Q: The target is a DUF6894 domain-containing protein from Bradyrhizobium: MPRYFFDLLEGDILAVDEEGLELSSLRAVQAGAAKSLADMARDAVHSFPPATGQHNMAIEVRDVCGPLMQVKFSFEVERLRA

The starting antibody Fv, numbered sequentially along each chain, is: VH: QVQLQESGPGLVKPSETLSLTCTVSGGSISRRSRIWGWIRQPPGKGLEWIGSIYSSGRTDYNPSLKSRVTISVDTSKNQFSLKMNSMTAADTAVYYCARVQLIRKTYTSNRYSEFFDYWGQGTLVTVSS VL: QSALTQPPSVSGAPGQRVAISCTGSSANIGGGDYVHWYQQLPRTAPKLLIYGNKRRHSGVPDRFSGSQSGTSASLVITGLQPEDEADYFCQSYDDSLKAVVFGTGTKVTVL

All structures and effects here are computed, not measured by experiment.

Would H:p.Ser56Asn/H:p.Asn110His be a gain or a loss for binding to the target?

A: A predicted gain, so the pair becomes the incumbent. In CDR-H2, H:Ser56 hydrogen-bonds to target Asp12, which asparagine only grazes. In CDR-H3, histidine gives up H:Asn110's contact with target Met40. Nearby, H:Arg104 and H:Thr106 pick up target Asp17, and H:Thr106 meets Phe6, although hydrogen bonds to Ser36 disappear. The loop may settle better, but neither mutation can be credited alone.

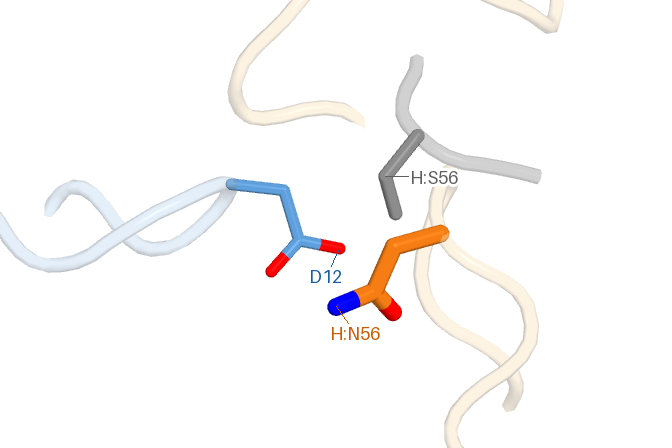
H:p.Ser56Asn beside target Asp12, with the old side chain gray, the new one orange and the target blue. In every panel, a dashed line is a polar contact in that particular model; a bond that most other predictions lack is treated as absent in the text.

Q: Predict the direction in which H:p.Ile103Lys shifts affinity.

A: Downward; affinity likely drops, and the incumbent stays. H:Ile103, in CDR-H3, rests against target Glu18. Lysine might seem a natural partner for that acid, but the variant has no reliable pose. Perhaps the position needs a nonpolar surface more than a charge.

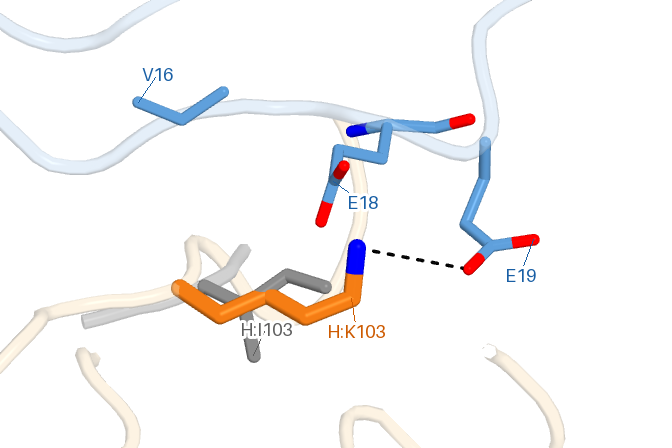
H:p.Ile103Lys with target Val16, Glu18 and Glu19.

Q: So if I introduce H:p.Thr106Ser, does binding go down?

A: No, it is predicted to hold steady, and threonine stays. Both residues hydrogen-bond to target Asp17 and the Gly20 backbone, as their shared hydroxyl would allow. Serine loses the packing against Phe6, Asp17 and Gly20 but touches Leu21, apparently an even trade.

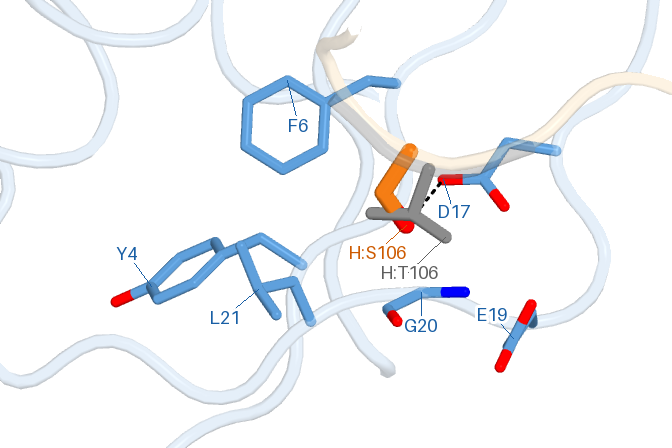
H:p.Thr106Ser with target Phe6, Asp17, Gly20 and Leu21.

Q: Would H:p.Arg104Leu be a step backward?

A: Yes, predicted binding worsens sharply, so arginine stays. H:Arg104 lies across target Leu8, Ala15 and Asp17, hydrogen-bonds to the Phe6 backbone and pairs its own backbone with Val16. Leucine yields no trustworthy pose, plausibly because it has neither the reach nor the polar tip.

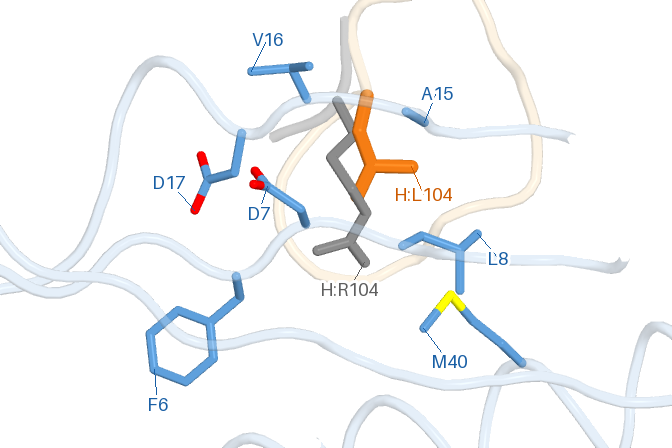
H:p.Arg104Leu with target Phe6, Leu8, Ala15, Val16 and Asp17.

Q: What is the net effect of giving the incumbent H:p.Thr106Ile?

A: A net gain in modelled binding, and it is kept. Isoleucine surrenders the hydrogen bonds to target Asp17 and Gly20 and sits against Phe6 and Ser36. H:Tyr107 leaves Phe6, while H:Lys105 and L:Tyr34 engage target Glu19. Covering the aromatic ring with a larger hydrophobic group seems worth more than the lost bonds.

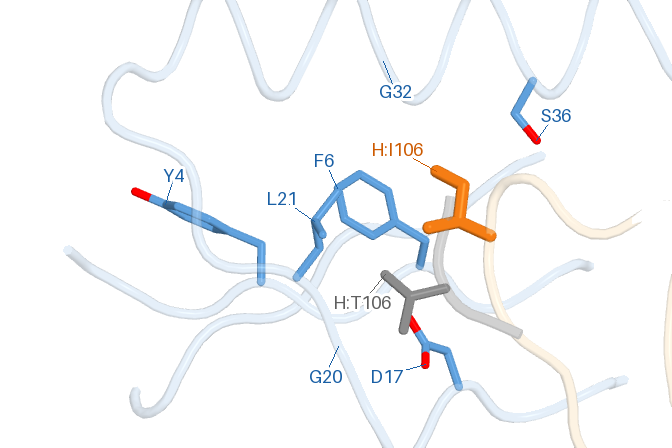
H:p.Thr106Ile with target Phe6, Asp17, Gly20 and Ser36.

Q: Is H:p.Tyr54Trp a gain or a loss?

A: A predicted loss, so tyrosine remains. Either ring at this CDR-H2 position leans on target Ile13, and with tryptophan H:Ile35 touches it too. The contacts do not explain the decline.

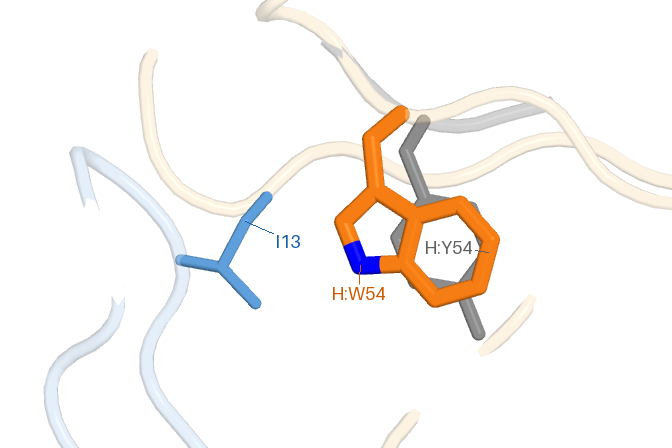
H:p.Tyr54Trp beside target Ile13.

Q: Which way does H:p.Ser33Tyr shift affinity?

A: Upward; affinity likely rises, making this the incumbent. H:Ser33, in CDR-H1, hydrogen-bonds to the backbone of target Asp12. Tyrosine instead spreads over Leu9, Asp12, Ile13 and Leu14, and H:Leu102 also gains contact with Ile13. L:Tyr34 loses its bond to target Glu19, but covering this largely hydrophobic hairpin probably outweighs that.

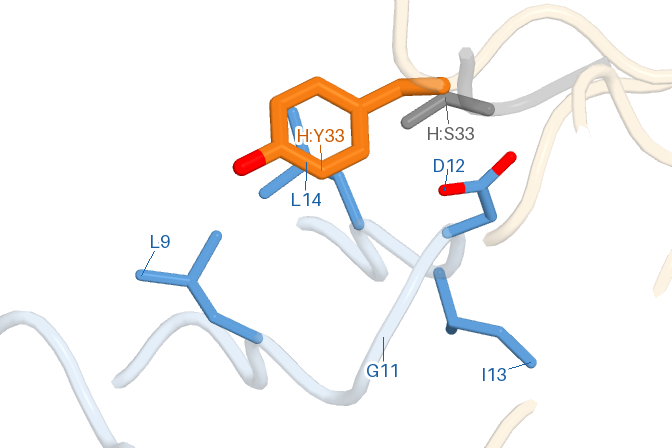
H:p.Ser33Tyr with target Leu9, Asp12, Ile13 and Leu14.

Q: If I introduce H:p.Leu102Ile/L:p.Arg55His, does binding go down?

A: Yes, it drops steeply in the prediction, and neither is kept. H:Leu102, in CDR-H3, covers target Ile13, Leu14 and Ala15; isoleucine retains only Ala15 and the backbone pairing with Val16. In CDR-L2, histidine still touches target Glu18 but lacks L:Arg55's salt bridge and hydrogen bond to it. L:Tyr51 also loses its bond to Glu18, and H:Arg111 its salt bridge to target Glu10. This step alone cannot divide the blame.

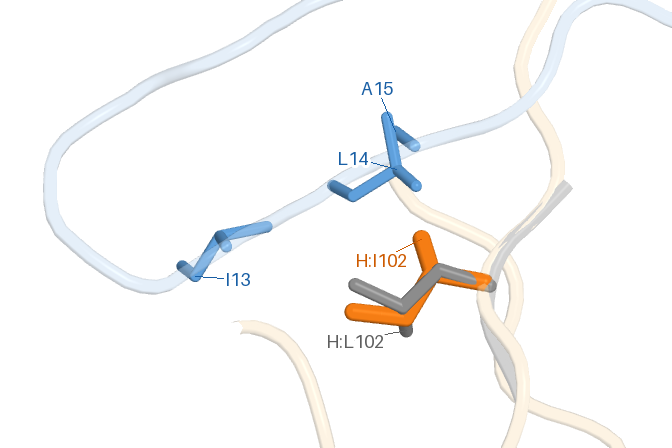
H:p.Leu102Ile with target Ile13, Leu14 and Ala15.

Q: Would H:p.Leu102Ile/H:p.Ile103Leu set the binder back?

A: Yes, modelled binding worsens, and the incumbent stands. H:Ile102 again misses target Ile13 and Leu14, while H:Leu103 keeps Glu18 and adds Val16. H:Tyr112 and L:Tyr34 gain contacts, but H:Arg104 leaves target Asp17 and L:Tyr51 loses its bond to Glu18. Suspicion falls on the shared mutation, since isoleucine branches nearer the backbone and may not reach as far along the strand.

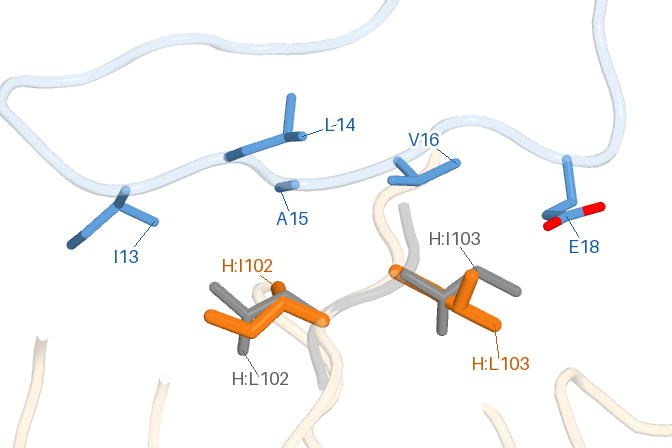
H:p.Leu102Ile/H:p.Ile103Leu with target Ile13, Leu14, Ala15, Val16 and Glu18.

Q: What is the net effect of H:p.Arg104Lys/H:p.Tyr107Glu?

A: A large net loss in predicted binding; both are discarded. Lysine preserves much of arginine's network, losing target Leu8 but adding Met40 and Ser36. H:Tyr107 lies against target Leu21 and helical Gly32 and Ser36, bonding to the Gly32 backbone, whereas glutamate finds no lasting contact. H:Lys105 and H:Ile106 also release target Glu19 and Phe6. Losing the ring may loosen the loop, though lysine could share responsibility.

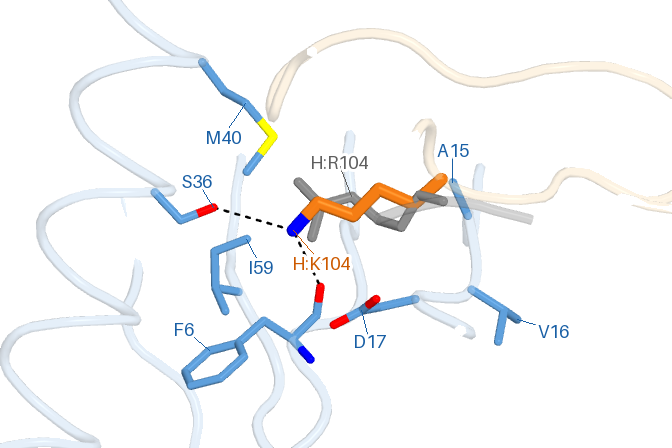
H:p.Arg104Lys with target Phe6, Ala15, Val16, Asp17, Ser36 and Met40.

Q: Is L:p.Arg55His on its own a gain or a loss?

A: Neither, by prediction, so arginine stays. Histidine remains against target Glu18 without the salt bridge or backbone hydrogen bond, suggesting that these add little. That points to H:p.Leu102Ile, alone or in combination, as the source of the earlier steep drop.

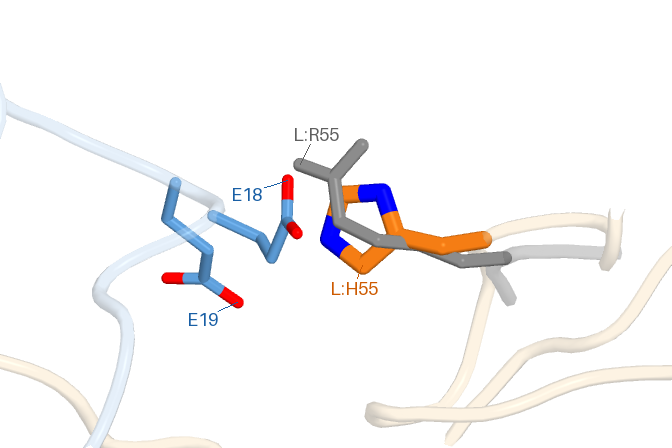
L:p.Arg55His with target Glu18 and Glu19.

Q: Predict how H:p.Ile106Ser shifts affinity.

A: Downward; affinity likely falls, and isoleucine is retained. It touches target Phe6, Leu21 and Ser36, while serine holds nothing consistently. H:Lys105 loses its salt bridge to target Glu19, and H:Tyr107 its bond to Gly32. Serine matches threonine earlier but trails isoleucine here, consistent with hydrophobic bulk steadying this part of the loop.

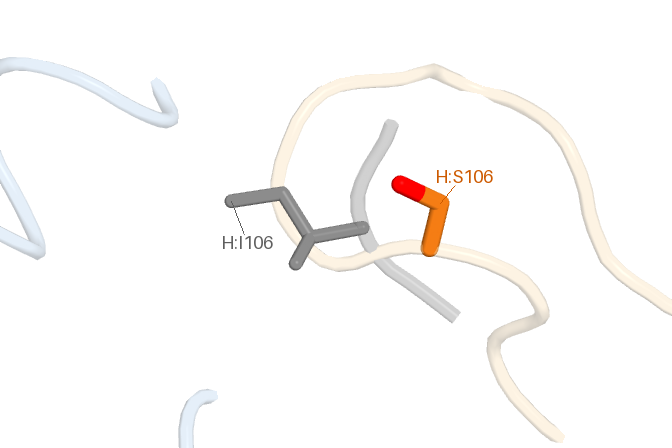
H:p.Ile106Ser, with the old binder laid onto the new pose and no target residue near enough to draw.

Q: And if I introduce H:p.Arg104Asn/H:p.Tyr112Asp, does binding go down?

A: Yes, the predicted drop is severe, so the incumbent holds. No dependable pose emerges. Asparagine is probably too short for arginine's span across target Phe6, Leu8 and Asp17. Aspartate puts a charge where H:Tyr112, also in CDR-H3, covers nonpolar target Ile13 and Ala15. Either could be costly.

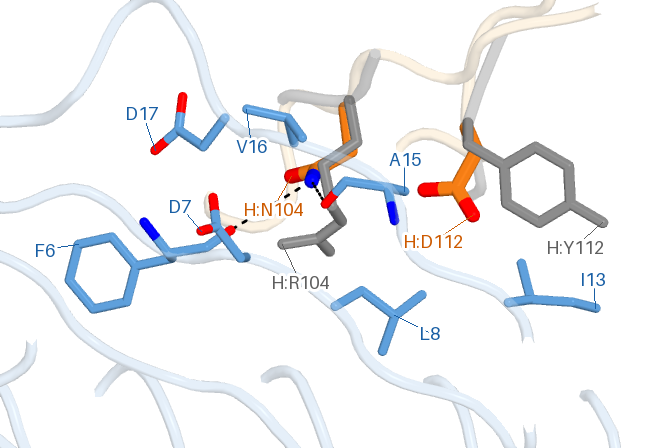
H:p.Arg104Asn/H:p.Tyr112Asp with target Phe6, Leu8, Ile13, Ala15 and Asp17.

Q: Would H:p.Ile103Leu alone be a step backward?

A: No, the prediction is more like standing still, and isoleucine stays. Both side chains rest on target Glu18. H:Tyr112 gains target Leu8 and L:Tyr34 bonds to Glu19, while H:Leu102 loses Ile13. Either aliphatic residue appears to serve, unlike lysine, which further implicates H:p.Leu102Ile in their joint decline.

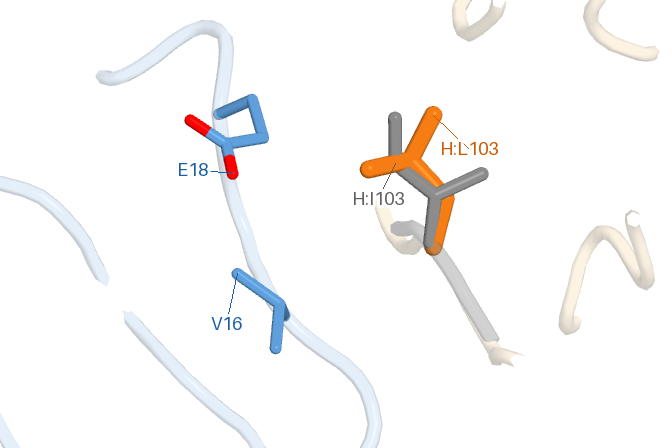
H:p.Ile103Leu with target Val16 and Glu18.

Q: What is the net effect of H:p.Thr108Ser/H:p.Glu114Val?

A: A net gain in computed binding, and both are carried forward. Neither CDR-H3 position touches the target steadily, before or after, and the only new contact is L:Tyr34's hydrogen bond to target Glu19. Removing an acid may help against this acidic surface, or the loop may shift, but the contacts settle neither the cause nor which mutation matters.

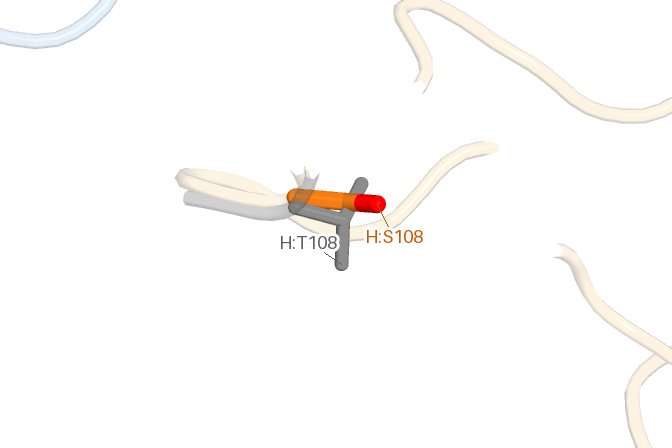
H:p.Thr108Ser, with no target residue near enough to draw.

Q: Which design comes out best?

A: This incumbent, predicted to bind far better than the start, with a confidently modelled interface. It carries H:p.Ser33Tyr/H:p.Ser56Asn/H:p.Thr106Ile/H:p.Thr108Ser/H:p.Asn110His/H:p.Glu114Val: VH: QVQLQESGPGLVKPSETLSLTCTVSGGSISRRYRIWGWIRQPPGKGLEWIGSIYSNGRTDYNPSLKSRVTISVDTSKNQFSLKMNSMTAADTAVYYCARVQLIRKIYSSHRYSVFFDYWGQGTLVTVSS VL: QSALTQPPSVSGAPGQRVAISCTGSSANIGGGDYVHWYQQLPRTAPKLLIYGNKRRHSGVPDRFSGSQSGTSASLVITGLQPEDEADYFCQSYDDSLKAVVFGTGTKVTVL

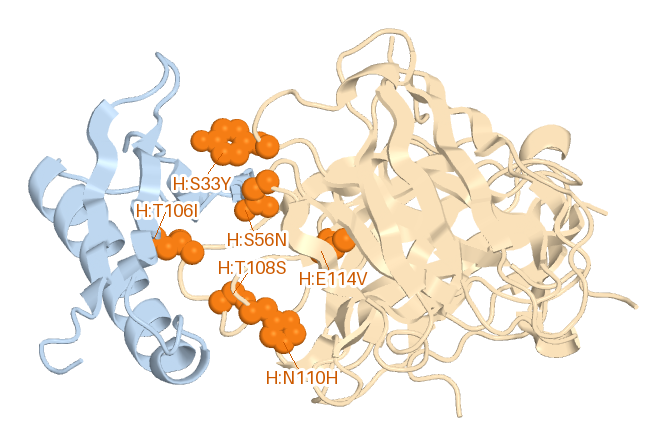
The final complex, with the target pale blue, the binder pale orange and side chains that differ from the start as orange spheres.

Q: What does this target want from a binder?

A: The predictions favor a CDR-H3 that pairs backbones with target Val16, using leucine at H:102 to cover Ile13 through Ala15, an aliphatic residue at H:103, and arginine at H:104 to reach the Phe6 backbone. They favor hydrophobic bulk over a small hydroxyl residue in two places: isoleucine at H:106 against target Phe6 and Leu21, and tyrosine at H:33 over Leu9, Ile13 and Leu14. Tyrosine also appears to suit H:54, H:107 and H:112, though the latter two change only alongside H:104.

Target Glu10, Asp12, Glu18 and Glu19 find polar or basic partners, but the L:Arg55 salt bridge looks dispensable. The predictions argue against shortening H:104, lysine at H:103, serine at H:106 and tryptophan at H:54, and less directly against isoleucine at H:102 and acids in place of the CDR-H3 tyrosines.